# Fitting a nanobody to a YtkA-like domain

How does a binder grip a patch of β-strands where oily and charged side chains lie close together? That is the problem posed by this site on a YtkA-like domain-containing protein from Methylomonas. Tryptophan and isoleucine offer surface to cover, but covering the neighbouring arginines, lysine and aspartate can strip water from their charges.

Target sequence: MDNLRYLRIALGMVLALSISPSSATDAHLSDKGLYRVSWQSLAPEVTTDLIHEWLLHVETADRRPADNLIITVSAHMPGHAHGLPTQPRATAYLGNGDYRIAGMKFQMSGVWWVRFDFWRKNRRDWVIFEVPVK

Starting nanobody: EVQLLESGGGEVQPGGSLRLSCAASGFDFNERLMSWYRQAPGKQREWVSVIDNNGQARYAESVKGRFTISRDNAKNTLYLQMSSLRAEDTAVYYCTSEDLFTRSGGDGDQYWGQGTLVTVKP

A model of the two together, with the target as the first chain:
């Protein structure tokens, strides 16, 4: 039984995700400045025709976890009249500002604009990410 | 000349129902994020419901289970079916439209209707 091996794998994955710029985004400020938002694909690559999930991390501007958000997801390619072939949505709040986004699937390679909208009673904000798809 | 024209407001008894409509023109309705907001006298305007261009809907907790948002893209019309109405639902209800897919200015492509008054008698 190799408990140290499992600990290293878990720590390595956490550290790689927290400090690696290649697979997770830096935090982006939402349009009105209410949230700091980053995402990470839970699939090894973002490729066409693969249904996969993202982890969306949302903090308030003062870097506290943003819980209790209603989130909607939209995407399209600039210059094209269509969006995703699926209906991606936030399916779970995982704690610490982390939301599971299920149903991501891109039908064309290229750069997509992926938009997250954040809904609360008296507050609303949104953010757009440019997402290269192979 | 963008237009959003709400209708269907009126007086209703507690527990009653109303259906609000919002007729839209002057933009590509099929590509818009459509929402309802409301403002009671003396209160801040608050979000009620949103429906995206794929028909996925979300609701404020205060109206969930009582209100249903829908859209008819062939008629360029947004709807809010309201049931089990309560006195606290009394407000002017506004239809809104936002572009999901432009980055130029962000705010400049958000449109609002003039509102329709819903009064739930005490």
């Amino acid at each position: 039984m190799d408990n140290l091996r499992y600990l290293r794998i878990a720590l390595g994955m956490v550290l790689a995700l927290s400090i690696s710029p290649s697979s997770a985004t830096d935090a982006h400020l939402s349009d009105k400045g209410l949230y700091r938002v980053s995402w990470q694909s839970l699939a090894p690559e973002v490729t066409t025709d693969l249904i996969h999930e993202w982890l969306l991390h949302v903090e308030t501007a003062d870097r506290r976890p943003a819980d209790n958000l209603i989130i909607t997801v939209s995407a399209h390619m600039p210059g094209h009249a269509h969006g995703l072939p699926t209906q991606p949505r936030a399916t779970a709040y995982l704690g610490n500002g982390d939301y599971r986004i299920a149903g991501m699937k891109f039908q064309m390679s290229g750069v997509w604009w992926v938009r997250f909208d954040f809904w609360r009673k008296n507050r609303r904000d949104w953010v757009i990410f440019e997402v290269p798809v192979k | 000349e963008v237009q959003l024209l709400e209708s269907g407001g009126g007086e209703v008894q507690p527990g009653g129902s109303l259906r609000l409509s919002c007729a839209a023109s002057g933009f590509d309705f099929n590509e818009r994020l459509m929402s309802w907001y409301r403002q009671a006298p003396g209160k801040q305007r608050e979000w009620v419901s949103v429906i995206d261009n794929n028909g996925q809907a979300r609701y404020a907790e205060s109206v969930k289970g009582r209100f249903t948002i829908s859209r008819d893209n062939a008629k360029n019309t947004l709807y809010l079916q309201m049931s089990s109405l309560r006195a606290e639902d009394t407000a002017v209800y506004y239809c809104t439209s936002e572009d999901l897919f432009t980055r130029s200015g962000g705010d400049g492509d958000q449109y609002w209707g003039q509102g329709t008054l819903v009064t739930v008698k005490p």

All structures and binding effects described here come from computational prediction, not from laboratory measurement. Residues are numbered sequentially along each chain, without an antibody numbering scheme. Each design makes one mutation in the incumbent, the best binder so far, and is compared with it.

## Design 1: L100N

Q: Does L100N compromise recognition of the target?

A: Yes, predicted recognition is severely compromised. Binder L100, in the CDR3 loop, rests against target S74 and R115, whereas the asparagine variant has no reliable pose. Asparagine is close to leucine in size but polar, which suggests that this spot needs a nonpolar surface.

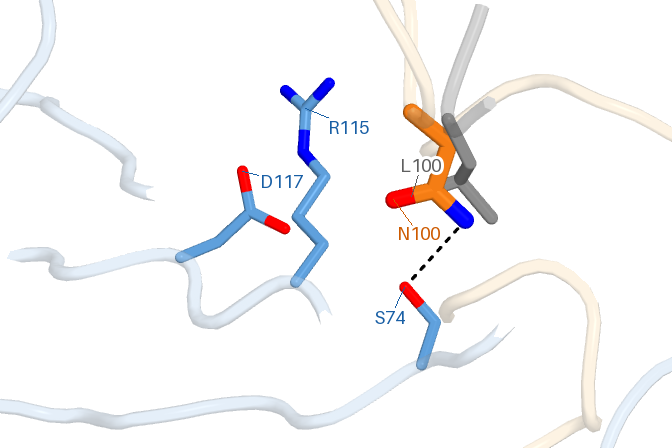
L100N beside target S74, R115 and D117, with the old side chain in gray, the new one in orange and target residues in blue. Only one of the repeated predictions is pictured each time, with dashes for its possible hydrogen bonds; only those that persist from model to model count as bonds in the text.

## Design 2: T102E

Q: I'm deciding whether to order the T102E variant. Does it bind better or worse than the incumbent?

A: Worse; predicted binding drops sharply. T102 in CDR3 only grazes target W113 and I128, yet with glutamate the binder cannot be placed with confidence. Such light contact explains little, though a charge beside these hydrophobic residues may be costly.

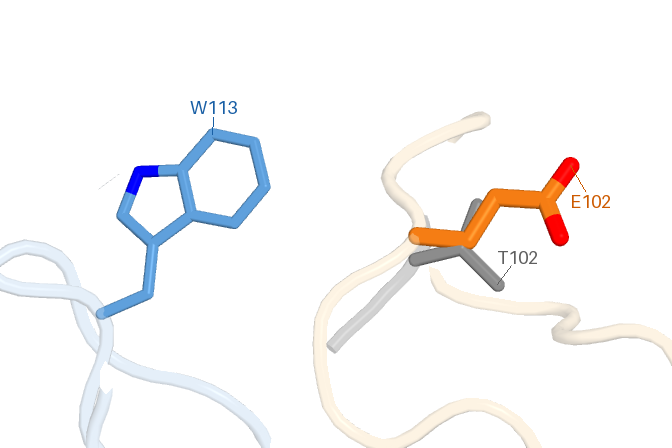
T102E shown with target W113.

## Design 3: E98Y

Q: Is the E98Y variant predicted to bind the target more strongly?

A: No, it appears to bind far more weakly. E98 in CDR3 forms salt bridges with target R115 and R124, and no convincing complex emerges with tyrosine. Losing the charge that complements those arginines is a likely cause, and the bulky ring may add to it.

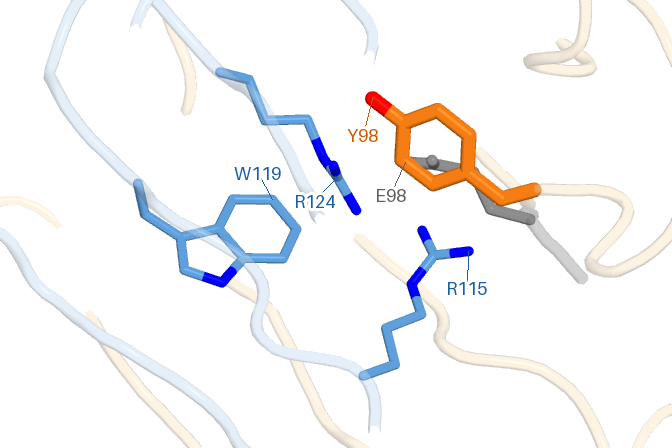
E98Y laid onto the earlier design's pose, with target R115, W119 and R124.

## Design 4: L100Y

Q: Is L100Y harmful or helpful?

A: Very harmful, according to the prediction. Leucine's packing against target S74 and R115 gives way to an uncertain pose. Tyrosine is longer and more rigid, and may not fit the space available to this CDR3 residue.

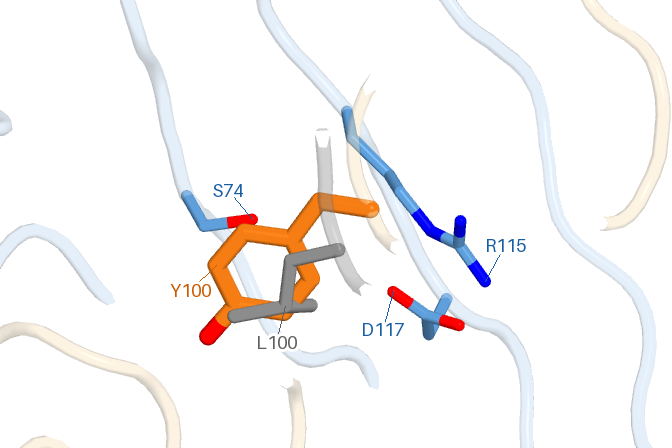
L100Y shown with target S74, R115 and D117.

## Design 5: L33V

Q: Does L33V compromise recognition of the target?

A: Yes, modelled recognition suffers badly. L33 in CDR1 lies against target D117 and W119, while the valine variant finds no dependable placement. Both side chains are hydrophobic, so valine's shorter reach or its branching near the backbone is probably responsible.

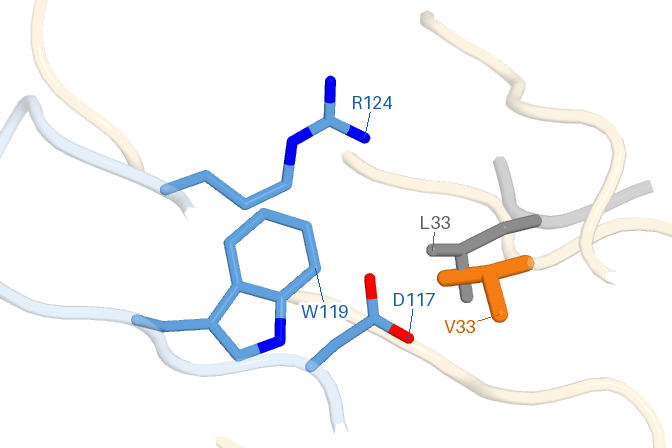
L33V shown with target D117, W119 and R124.

## Design 6: R103Y

Q: Before I order R103Y, does it bind better or worse than the incumbent?

A: Worse; binding is expected to fall steeply. R103 in CDR3 leans on target W113 and I128 and forms a salt bridge with target E130. Tyrosine could offer packing but cannot replace the charge, which may explain why the variant's pose is unreliable.

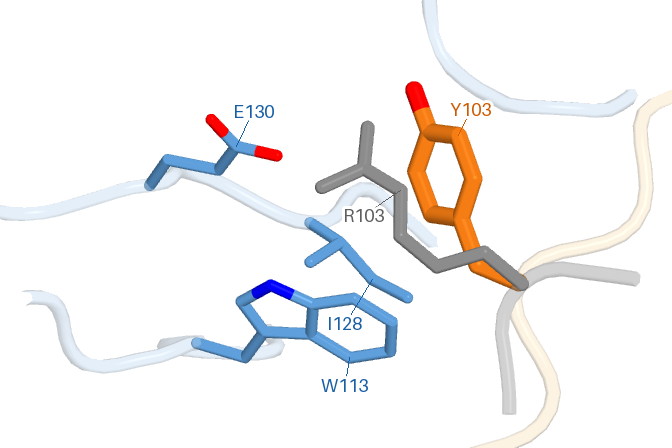
R103Y shown with target W113, I128 and E130.

## Design 7: D99G

Q: Is the D99G variant predicted to bind more strongly?

A: No, its predicted binding is much weaker. D99 in CDR3 makes a backbone hydrogen bond to target R115, and the glycine variant yields no trustworthy pose. Glycine still has the backbone atoms for that bond, so the cause may be indirect, such as a loop too flexible to hold its shape.

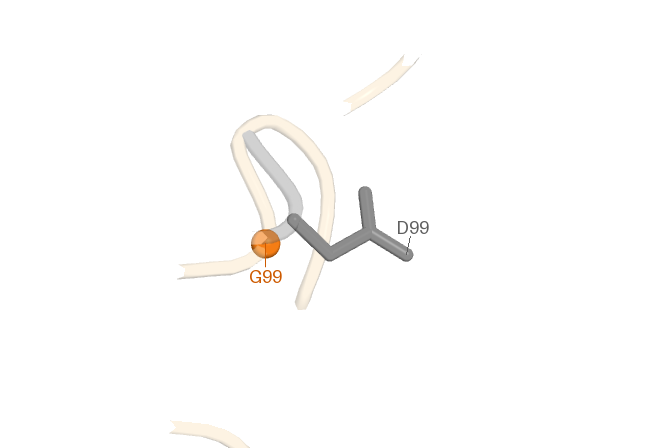
D99G, with no target residue close enough to be drawn.

## Design 8: Y59W

Q: Is Y59W harmful or helpful?

A: Neither, apparently: predicted binding is about the same, and the starting nanobody remains the incumbent. Either ring at this CDR2 position only brushes target I70. Binder D107 loses its salt bridge with target K32 at no evident cost, suggesting that this pairing matters little.

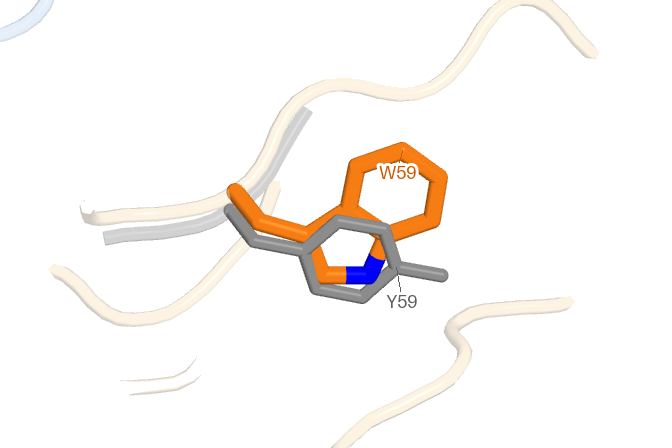
Y59W, with no target residue near enough to be shown.

## Design 9: R58H

Q: Does R58H compromise recognition of the target?

A: No, predicted recognition improves, and this design becomes the incumbent. R58 in CDR2 contacts target I70, while histidine contacts both I70 and T72. A compact, largely neutral side chain may suit this strand better than a long, charged one.

CDR3 contacts shift too. Binder F101 gains packing against target W113 and R115, binder D99 loses its backbone bond to target R115, and binder L100 and R103 stop packing against target S74 and W113, respectively. The benefit may therefore arise partly away from the mutation.

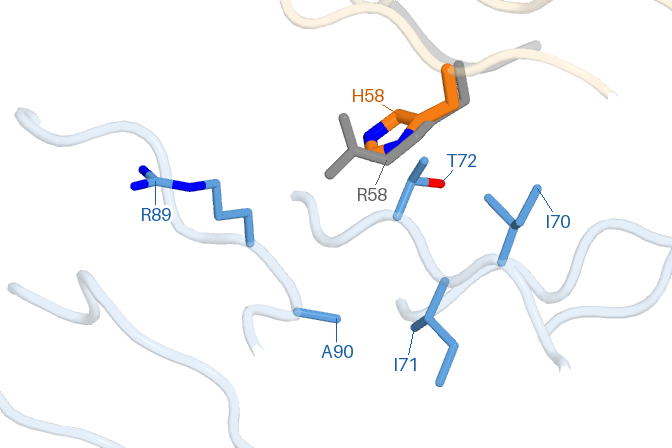
R58H shown with target I70, I71, T72, R89 and A90.

## Design 10: D52Q

Q: I'm considering ordering D52Q. Does it bind better or worse than the incumbent?

A: Better; predicted binding improves, and D52Q is carried forward with R58H. D52 in CDR2 scarcely reaches target V73. Glutamine settles against target T72 and hydrogen-bonds to the backbone of V73. Its extra length and neutral amide, which can donate as well as accept hydrogen bonds, plausibly suit an exposed strand backbone.

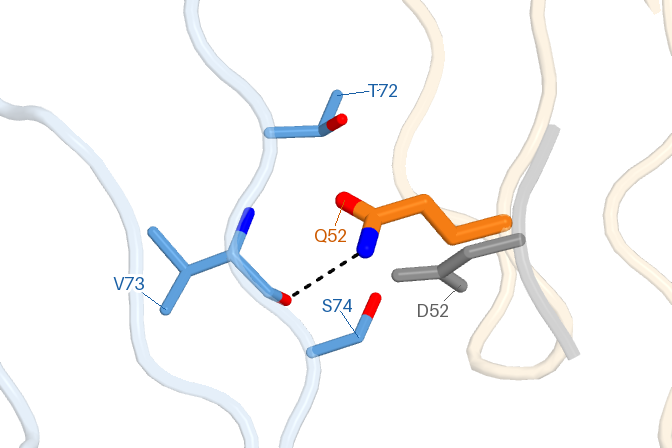
D52Q shown with target T72, V73 and S74.

## Design 11: L100Y

Q: With R58H and D52Q in place, is L100Y predicted to bind more strongly?

A: No, it again appears to bind far more weakly. In this incumbent, L100 lies against target R115 and makes a backbone hydrogen bond to it. Tyrosine loses both interactions and contacts target S74 instead, suggesting that the ring displaces this part of CDR3.

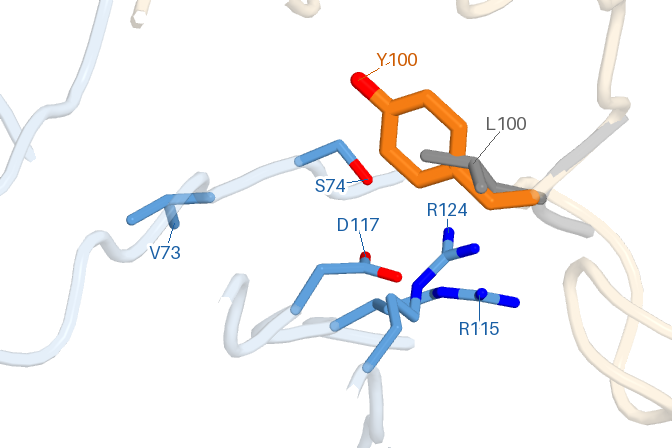
L100Y shown with target V73, S74, R115, D117 and R124.

## Design 12: N54Q

Q: Is N54Q harmful or helpful?

A: Neither, in the prediction, so the incumbent stays. N54 in CDR2 rests on target Q87, and glutamine keeps that contact while adding backbone and side-chain hydrogen bonds to it. These may simply replace bonds to water, bringing little net gain.

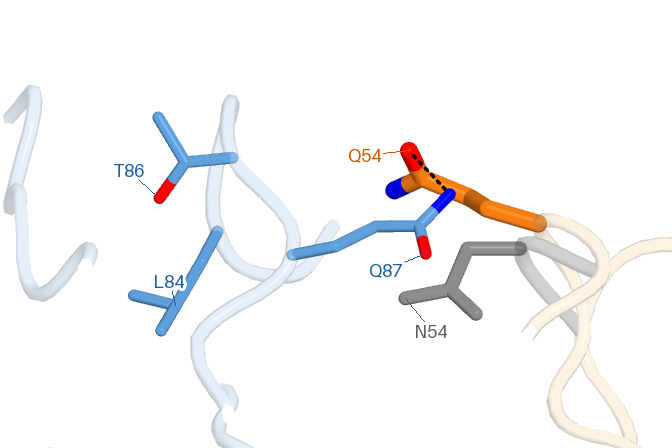
N54Q shown with target L84, T86 and Q87.

## Design 13: H58G

Q: Does H58G compromise recognition of the target?

A: Yes, computed recognition is greatly weakened. Histidine covers target I70, which glycine hardly reaches. The binder's framework also lets go of target K121: E46 loses its packing and salt bridge, and W47 its backbone-to-backbone hydrogen bond.

New contacts from binder Q52 to target T72, and from binder Q56 to target T72 and V73, do not compensate. A side chain at position 58 seems to help seat the neighbouring framework.

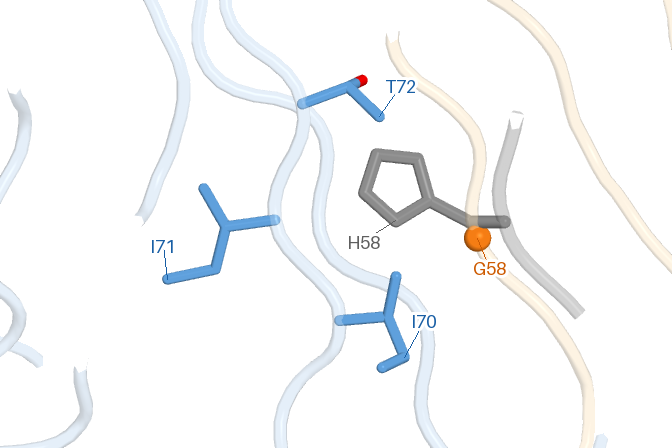
H58G shown with target I70, I71 and T72.

## Design 14: L100F

Q: If I order L100F, should I expect better or worse binding than the incumbent's?

A: Worse; predicted binding drops a long way. Phenylalanine contacts target S74 but gives up leucine's packing and backbone bond with target R115. It behaves like tyrosine despite lacking the hydroxyl, which points to the ring itself as the difficulty.

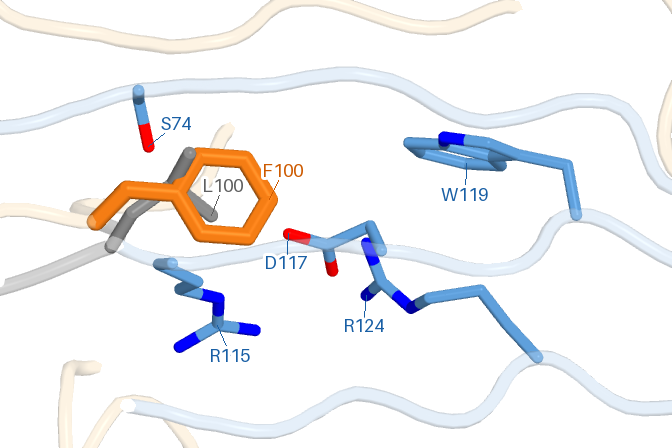
L100F shown with target S74, R115, D117, W119 and R124.

## Design 15: V50M

Q: Is the V50M variant predicted to bind more strongly?

A: No, it is predicted to bind much more weakly. V50 in CDR2 sits against target W119, and methionine keeps that contact while also reaching target T72. The contacts do not explain the loss, though a longer, more flexible side chain could crowd the site.

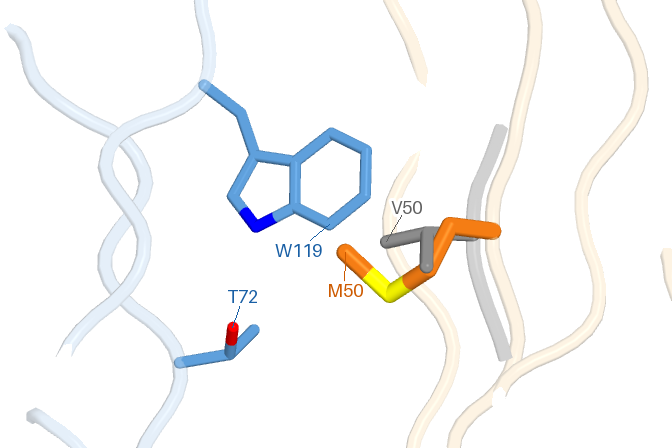
V50M shown with target T72 and W119.

## Design 16: L100W

Q: Is L100W harmful or helpful?

A: Strongly harmful, as modelled. Like the other aromatics, tryptophan trades leucine's hold on target R115 for contact with target S74. Its binder neighbour F101 also loses packing against target S74, W113 and R115, as though the large ring pushes the loop aside. A new backbone bond from F101 to target H76 and a salt bridge from binder R103 to target E130 do not rescue the design.

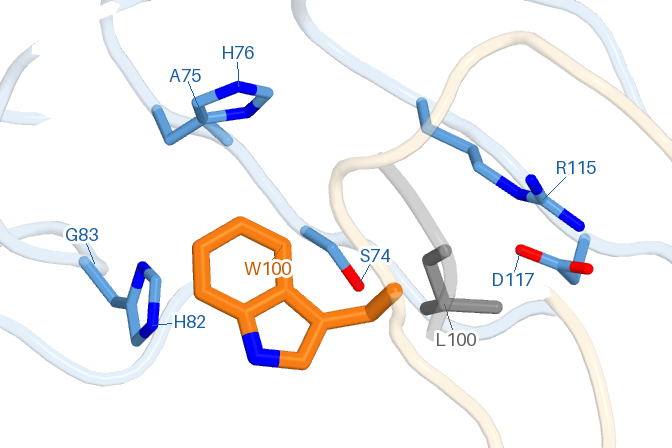
L100W shown with target S74, A75, H76, H82, G83, R115 and D117.

## Design 17: E98Q

Q: Does E98Q compromise recognition of the target?

A: Yes, predicted recognition is heavily compromised. The salt bridge from E98 to target R124 becomes a hydrogen bond. Binder E46 loses its salt bridge with target K121, and binder F101 comes away from target W113 and R115, although binder S35 and L100 gain contact with target W119 and S74, respectively.

Glutamine has nearly the shape of glutamate. Together with E98Y, this suggests that the negative charge is what matters here.

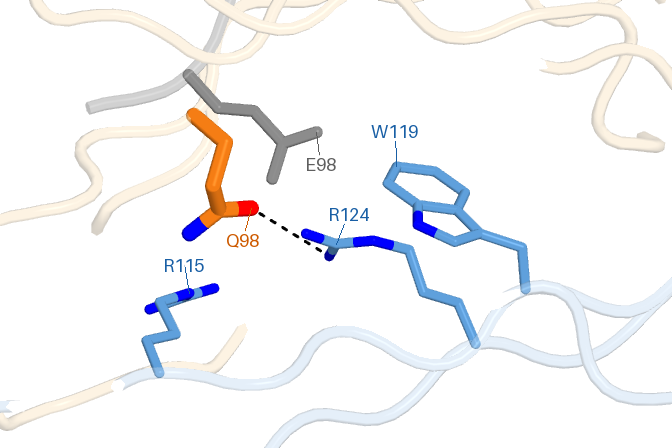
E98Q shown with target R115, W119 and R124.

## Design 18: H58V

Q: I'm weighing an order for H58V. Does it bind better or worse than the incumbent?

A: Neither; predicted binding is about the same, and histidine stays. Valine keeps the contact with target I70 and adds one with T72, while binder Q52 gains a hydrogen bond to target S74. Position 58 seems to need a modest side chain that can pack, with no special requirement for a ring.

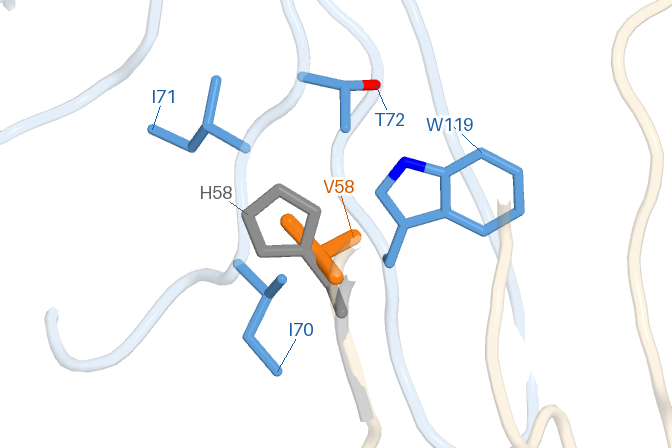
H58V shown with target I70, I71, T72 and W119.

## The best design

The final incumbent carries R58H and D52Q, both in CDR2. It is predicted to bind far better than the starting nanobody, and its interface is modelled with confidence.

Final sequence: EVQLLESGGGEVQPGGSLRLSCAASGFDFNERLMSWYRQAPGKQREWVSVIQNNGQAHYAESVKGRFTISRDNAKNTLYLQMSSLRAEDTAVYYCTSEDLFTRSGGDGDQYWGQGTLVTVKP

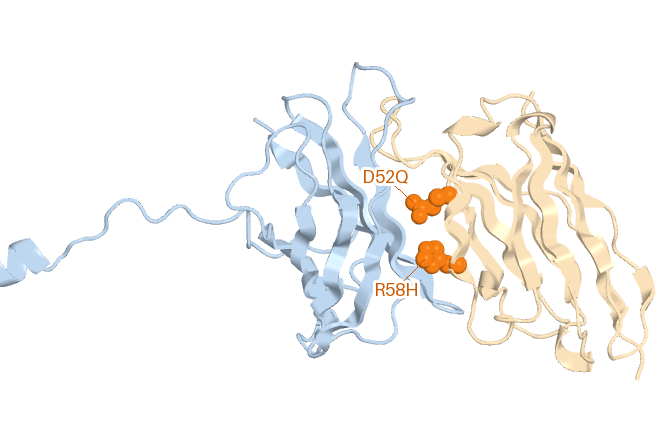
The whole final complex, with the target in pale blue, the binder in pale orange and the side chains changed by D52Q and R58H as orange spheres.

## What this target wants from a binder

Along the target strand from I70 to V73, the predictions favor largely neutral CDR2 side chains of suitable length: histidine or valine at 58 to cover target I70, and glutamine at 52 to reach the strand's backbone. Around target W119, they favor keeping binder L33 and V50. The modelled framework contributes too, with W47 against target I70 and W119, E46 and W47 holding target K121, and Y37 bonded to target R124, though none of these three binder residues is tested by mutation.

In CDR3, the predictions favor a negative charge at 98 facing target R124 and leucine at 100 against target R115. Binder F101, also untested, spreads its ring over target S74, A75, H76, W113 and R115. D99, T102 and R103 are worth keeping on the evidence of one mutation each in the starting nanobody, even though they are not prominent in the final interface.

The predictions disfavor aromatics or asparagine at binder position 100, a neutral residue at 98, glycine at 58 or 99, valine at 33 and methionine at 50. Added contacts alone do not ensure better predicted binding, which seems to depend more on matching size and charge at each position.